# Shaping a nanobody against a DUF4476 domain-containing protein

The starting design is a 114-residue nanobody that sits on a stretch of helix and loop in its target, a DUF4476 domain-containing protein from Flavobacteriales.

Target: MLYKQVSKSMGTKIIKSFFYINIILLTTMSSAQTVDIKVKFIKRYAYCNCIYVNNVRFDEKYLNDKFQISDKSIKEFIELGKITEHDREKIRSFTEKMAGGFYLIESPYYSESGSSNTITSMCLDFYESKELDKFIKKILKK

Starting design: QVQLVESGGGLVQVGGSLRLSCVVSGSDFSTYIVGWYRQAPGKRREMVADILPFGNAYYAGSVKGRFTISRDNAKKTSYLQMNNVKPEDTGVYYCRLIRYGSYWGQGTQVTVSS

Here is the predicted structure of the unmutated complex.
Amino acid sequence: MLYKQVSKSMGTKIIKSFFYINIILLTTMSSAQTVDIKVKFIKRYAYCNCIYVNNVRFDEKYLNDKFQISDKSIKEFIELGKITEHDREKIRSFTEKMAGGFYLIESPYYSESGSSNTITSMCLDFYESKELDKFIKKILKK
Amino acid sequence: QVQLVESGGGLVQVGGSLRLSCVVSGSDFSTYIVGWYRQAPGKRREMVADILPFGNAYYAGSVKGRFTISRDNAKKTSYLQMNNVKPEDTGVYYCRLIRYGSYWGQGTQVTVSS
Repeated sequence: MLYKQVSKSMGTKIIKSFFYINIILLTTMSSAQTVDIKVKFIKRYAYCNCIYVNNVRFDEKYLNDKFQISDKSIKEFIELGKITEHDREKIRSFTEKMAGGFYLIESPYYSESGSSNTITSMCLDFYESKELDKFIKKILKK
Repeated sequence: QVQLVESGGGLVQVGGSLRLSCVVSGSDFSTYIVGWYRQAPGKRREMVADILPFGNAYYAGSVKGRFTISRDNAKKTSYLQMNNVKPEDTGVYYCRLIRYGSYWGQGTQVTVSS
């Protein structure tokens, strides 16, 4: 009698404990996944701004380049990251400050056109930088 | 009134080493790209090395593996360590701060003798 009541009560307690643990794990994983998704698309947006500002400054013909105009990846990243207009301005300003001068850096590689750059490579360095990660965390924490 | 002052130039033997310094005042230094450029007599000024605000460094092919660029944001200073110097490394070395435009130092002479 006593063993059955203790065993039944302990069994119920264990099941409730596993249930609560699984709920906590699912909610914490969902929240971390949502933050990771926002950070992911904000970084991609920052990368695109780095490419855009430097390519335009390197050669103004980039403004009307059909590959650039037809590529809607910036719009897609804004939508997927739910990036507000206010946060987009902050990210653009930070990107121009930290990475807006890459077009001025002389490439060590020969170019038949007489000028060359490594803007894509440097913008990947910006994308991967701890400075960008810290900035994004700052604007998300508010 | 951004000012860049290069120092550490001089005479160095072929195969020797030299360290150049660029001390910056009047800016937030840490947000600028720092570049080192050089000009030999009768030649155009050419890129030697650049260091991004993030610490990533880029080198001209002629100096890669021999020169090292670094920065100390607390001291607002950039260094160019020149190892295994060659006669073609002779020239005036300039520090450059880069963002939307450029600030240039007045340069320091490096002469490599055999």

Residues are numbered sequentially along each chain, not by an antibody scheme. All structures are predicted, and every outcome reflects a model's rating of the interface rather than a measurement.

CDR1 rests on target K97, M98, G101, F102 and I105. CDR2 reaches across to target M122, D125 and their neighbours, while CDR3 lies near target L104. Each round tests substitutions on the reference, the best design so far.

## Round 1: F54->V

Binder F54, in CDR2, rests against target M98, F102, D125, F126, S129 and E131. Can valine stand in for it?

Result: The variant underperforms badly in silico, with no reliable binding pose. Valine is probably too small to span this patch.

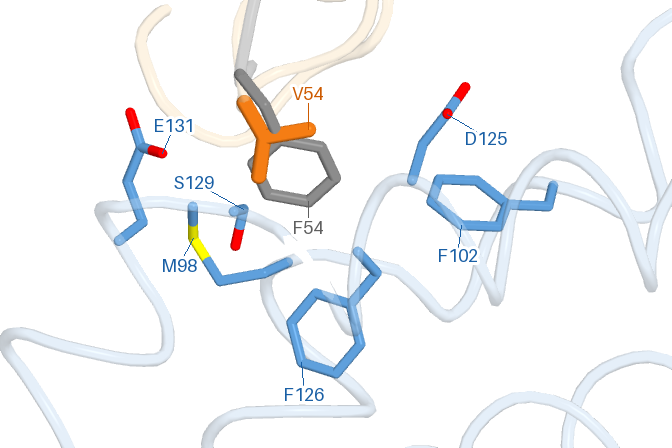
F54->V beside target M98, F102 and F126, with the old side chain gray, the new one orange and target residues blue, as in all close-ups. These views use one predicted model apiece and draw its polar contacts as dashes; the description keeps to bonds found in a majority of the models.

## Round 2: Y58->K

Binder Y58, in CDR2, lies against target M122 and hydrogen-bonds to D125. How does lysine fare here?

Result: The modelled interface deteriorates. K58 hydrogen-bonds to target T118 instead, and binder I33 loses target G101. A flexible chain seems a poor replacement for a ring that both packs and bonds.

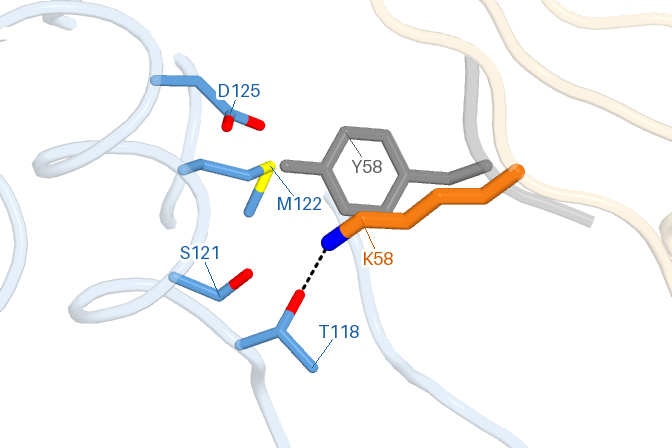
Y58->K with target T118, S121, M122 and D125.

## Round 3: F54->N and R96->M

Binder F54 covers the patch around target F102, and R96, in CDR3, hydrogen-bonds to the backbone of target L104. What happens when both change?

Result: The modelled interface deteriorates sharply, and the binder cannot be placed with confidence. An aromatic ring and a hydrogen-bond donor go together, so this round cannot separate their effects.

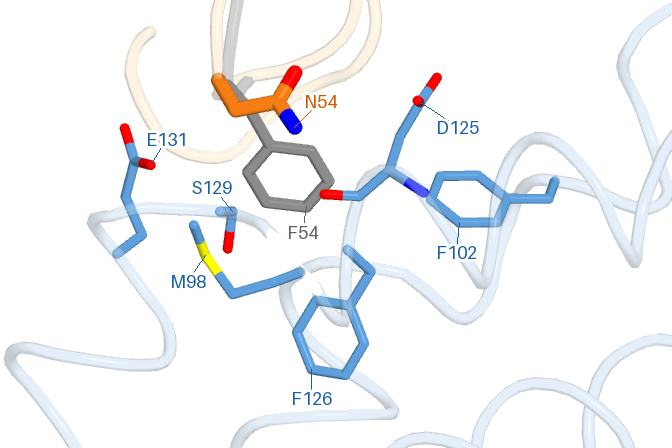
F54->N, laid onto the reference's pose, with target M98, F102 and F126.

## Round 4: P53->K

Binder P53, in CDR2, only grazes target M98 and E131. Is there room for lysine?

Result: This design underperforms severely in silico and has no dependable pose. Such light contacts do not explain that; proline may shape the loop that presents F54.

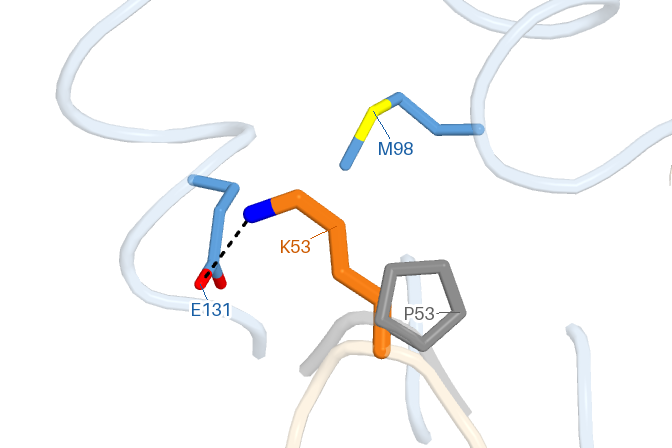
P53->K with target M98 and E131.

## Round 5: I33->V

Binder I33, in CDR1, touches target G101, F102 and I105. What does removing one carbon do?

Result: The modelled interface improves, and I33->V joins the reference. V33 keeps F102 and I105 but leaves G101, which now forms a backbone-to-backbone hydrogen bond with binder R99. Binder Y58 gains a bond to target S121. The smaller side chain may let the surfaces settle closer.

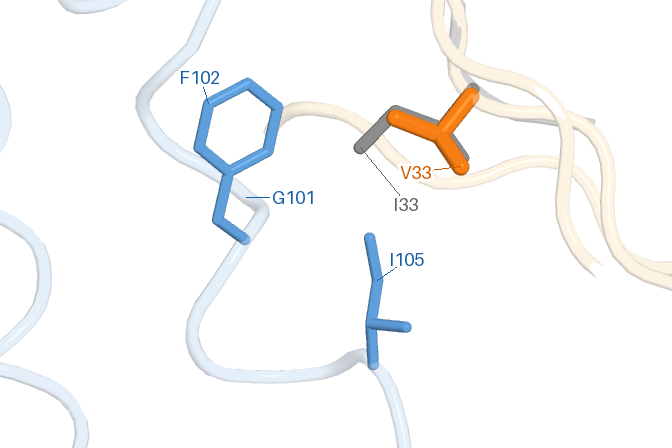
I33->V with target G101, F102 and I105.

## Round 6: Y58->K and R99->M

Binder Y58 now bonds to target S121 and D125 and contacts M122. R99, in CDR3, leans on target K97 and shares the backbone bond with G101. Do lysine and methionine suit these spots?

Result: The pair underperforms by a wide margin in silico, leaving the pose uncertain. Y58->K was unfavorable alone on an earlier reference, but the share due to R99->M is unknown.

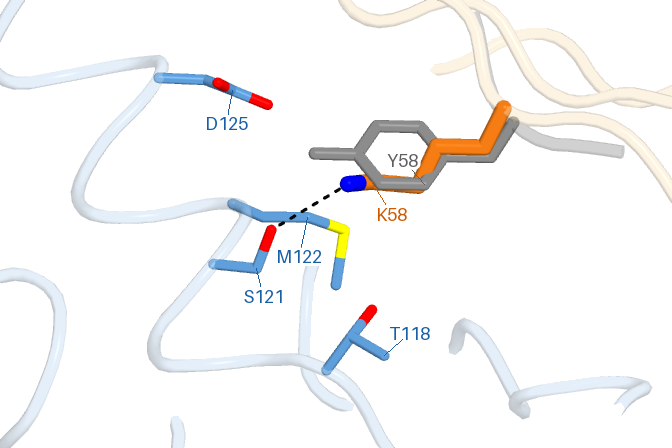
Y58->K with target T118, S121, M122 and D125.

## Round 7: Y58->N and R99->F

The same binder residues change: Y58, beside target S121, M122 and D125, and R99, beside K97 and G101. What about a short amide and an aromatic ring?

Result: No trustworthy pose emerges, and the modelled interface deteriorates greatly. Asparagine probably lacks tyrosine's reach, though either substitution could be responsible.

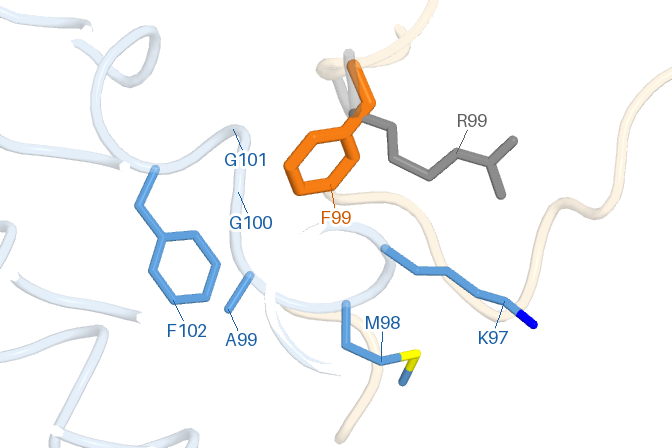
R99->F, laid onto the reference's pose, with target K97 through F102.

## Round 8: L52->V

Binder L52, in CDR2, nestles among target F102, M122 and D125. How does a shorter hydrophobic side chain do here?

Result: It underperforms heavily in silico. V52 reaches only F102. Binder T31 and F54 lose target M98, although P53 picks it up, and binder V33 loses F102. Leucine's length appears to support the surrounding packing.

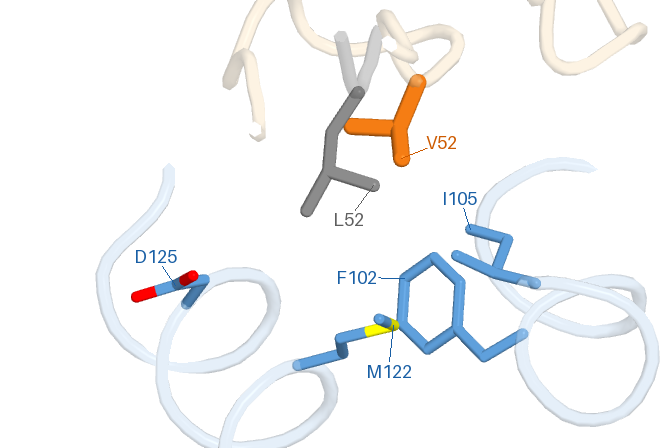
L52->V with target F102, I105, M122 and D125.

## Round 9: A57->P and Y100->D

Binder A57, in CDR2, has no consistent target contact, and Y100, in CDR3, just brushes target E96, K97 and Y103. Can such peripheral positions matter?

Result: The variant outperforms the reference in silico, and both substitutions carry forward. Neither new residue contacts the target consistently, and binder I98 loses target G101, so contacts do not explain the gain. Proline might stiffen CDR2, or aspartate might suit target K97, but neither is tested alone.

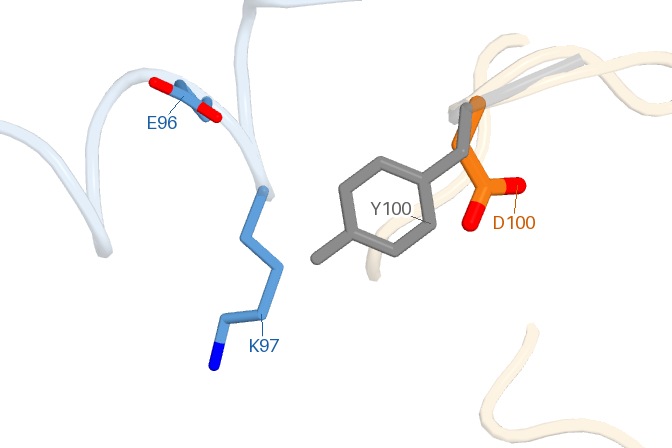
Y100->D with target E96 and K97.

## Round 10: D50->K

Binder D50, in CDR2, sits against target I105. What follows from reversing its charge?

Result: The modelled interface deteriorates substantially. K50 still touches I105, and binder R96 gains a salt bridge to target E106. However, binder N56 loses its hydrogen bond to target D125, and Y58 loses its S121 bond and M122 packing. The long, charged side chain may displace this part of CDR2.

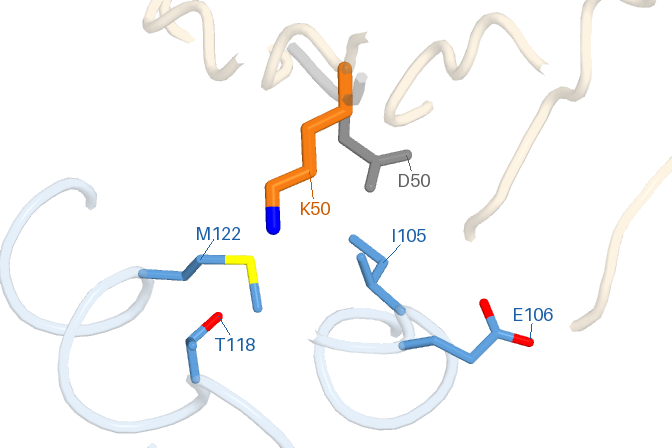
D50->K with target I105, E106, T118 and M122.

## Round 11: R96->N and I98->L

In CDR3, binder R96 bonds to the backbone of target L104, while I98 rests on that same residue. How do asparagine and leucine compare?

Result: They underperform drastically in silico, with no convincing pose. Asparagine may be too short to make arginine's bond, but leucine's different branching could also contribute.

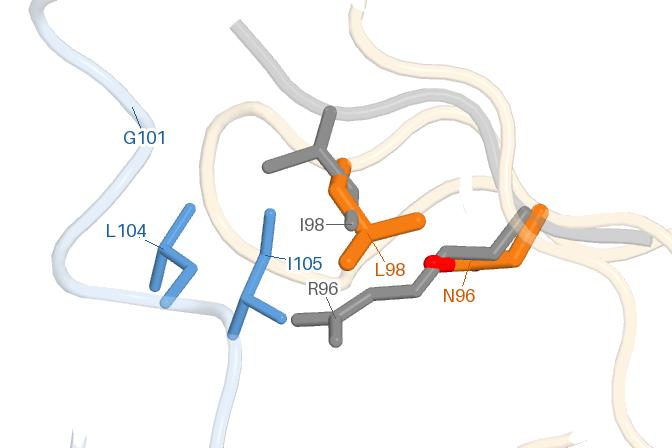
R96->N and I98->L with target G101, L104 and I105.

## Round 12: D50->V

Binder D50 still faces target I105. What does a small, nonpolar side chain do there?

Result: The modelled interface improves, so D50->V enters the reference. V50 contacts I105, while target E106 gains a hydrogen bond from binder framework residue Y37 and a salt bridge from R96. That bridge also appeared with lysine, so it cannot be the whole explanation. Valine probably suits hydrophobic I105 better than either charged residue.

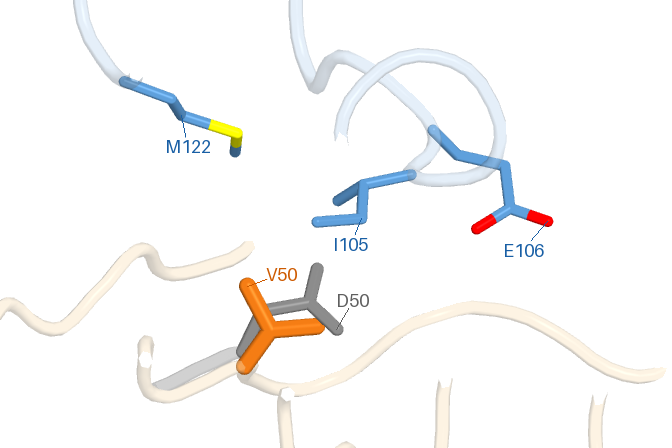
D50->V with target I105, E106 and M122.

## Round 13: Y58->R

Binder Y58 packs against target S121 and M122, and hydrogen-bonds to S121, D125 and the M122 backbone. Can arginine take over?

Result: Arginine underperforms tyrosine in silico. R58 bonds to S121 and forms a salt bridge with D125, but gives up the packing and the backbone bond. As with lysine, positive charge apparently cannot make up for the ring.

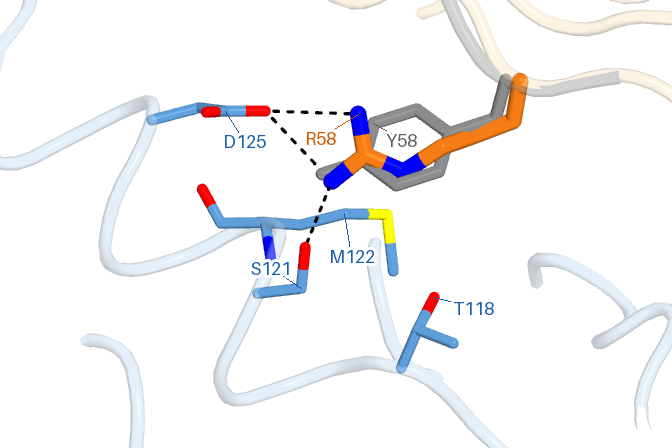
Y58->R with target T118, S121, M122 and D125.

## Round 14: Y59->D

Binder Y59, in CDR2, makes only glancing contact with target P108. Does aspartate change anything?

Result: The modelled interface holds about level, and the reference keeps Y59. D59 likewise skims P108, and binder Y58 adds a bond to the backbone of target S121. This side chain probably matters little to the interface.

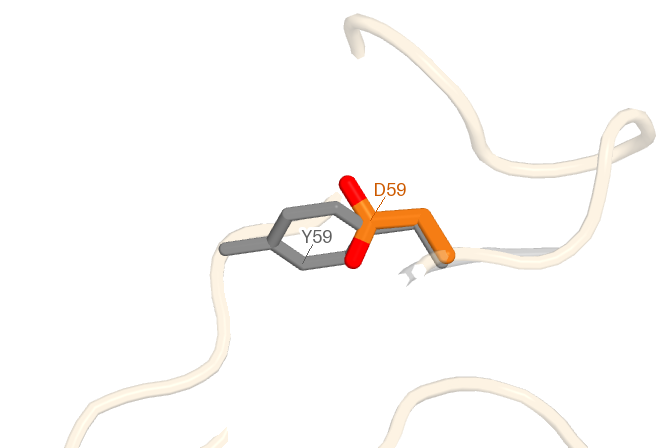
Y59->D, with no target residue close enough to be drawn.

## Round 15: F54->N

Binder F54 still spans target M98, F102, D125, F126, S129 and E131. What does asparagine do on its own?

Result: The modelled interface deteriorates steeply. N54 merely grazes D125, binder Y37 loses target E106, and binder T31 loses target K97. New contacts from binder I98 to target G101 and I105, and from R99 to the K97 backbone, do not compensate. Together with the valine result, this suggests the patch needs a large hydrophobic side chain.

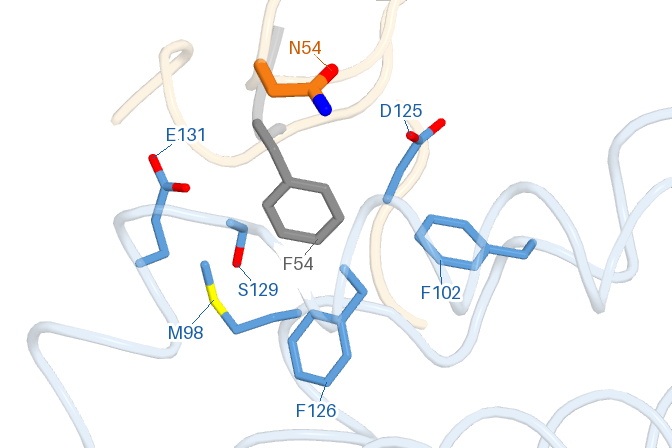
F54->N with target M98, F102, D125, F126, S129 and E131.

## What this target wants from a binder

The best design comes from round 12 and carries I33->V, D50->V, A57->P and Y100->D. It far outperforms the start in silico, and its interface is predicted with confidence.

Final design: QVQLVESGGGLVQVGGSLRLSCVVSGSDFSTYVVGWYRQAPGKRREMVAVILPFGNPYYAGSVKGRFTISRDNAKKTSYLQMNNVKPEDTGVYYCRLIRDGSYWGQGTQVTVSS

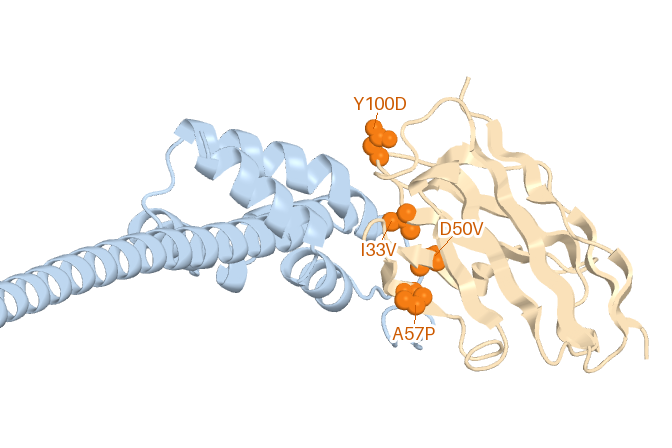
The final complex, with the target pale blue, the binder pale orange and side chains that differ from the start as orange spheres.

The predictions favor an interface anchored by CDR2. Binder position 54 calls for a large aromatic ring over target M98, F102 and F126, with proline at 53 and leucine's reach at 52. Tyrosine suits 58, where it combines packing on target M122 with hydrogen bonds to S121 and D125. Against target I105, compact hydrophobic valines are preferred at binder 33 and 50.

In CDR3, the final model pairs binder R96 with target E106, I98 with L104, and the R99 backbone with G101. These seem worth keeping, although they were changed only in combinations. Likewise, binder P57 and D100 are supported only as a pair.

The predictions argue against shrinking binder residue 52 or 54, putting lysine at 53, placing a charge at 50, or trading the ring at 58 for a positive side chain.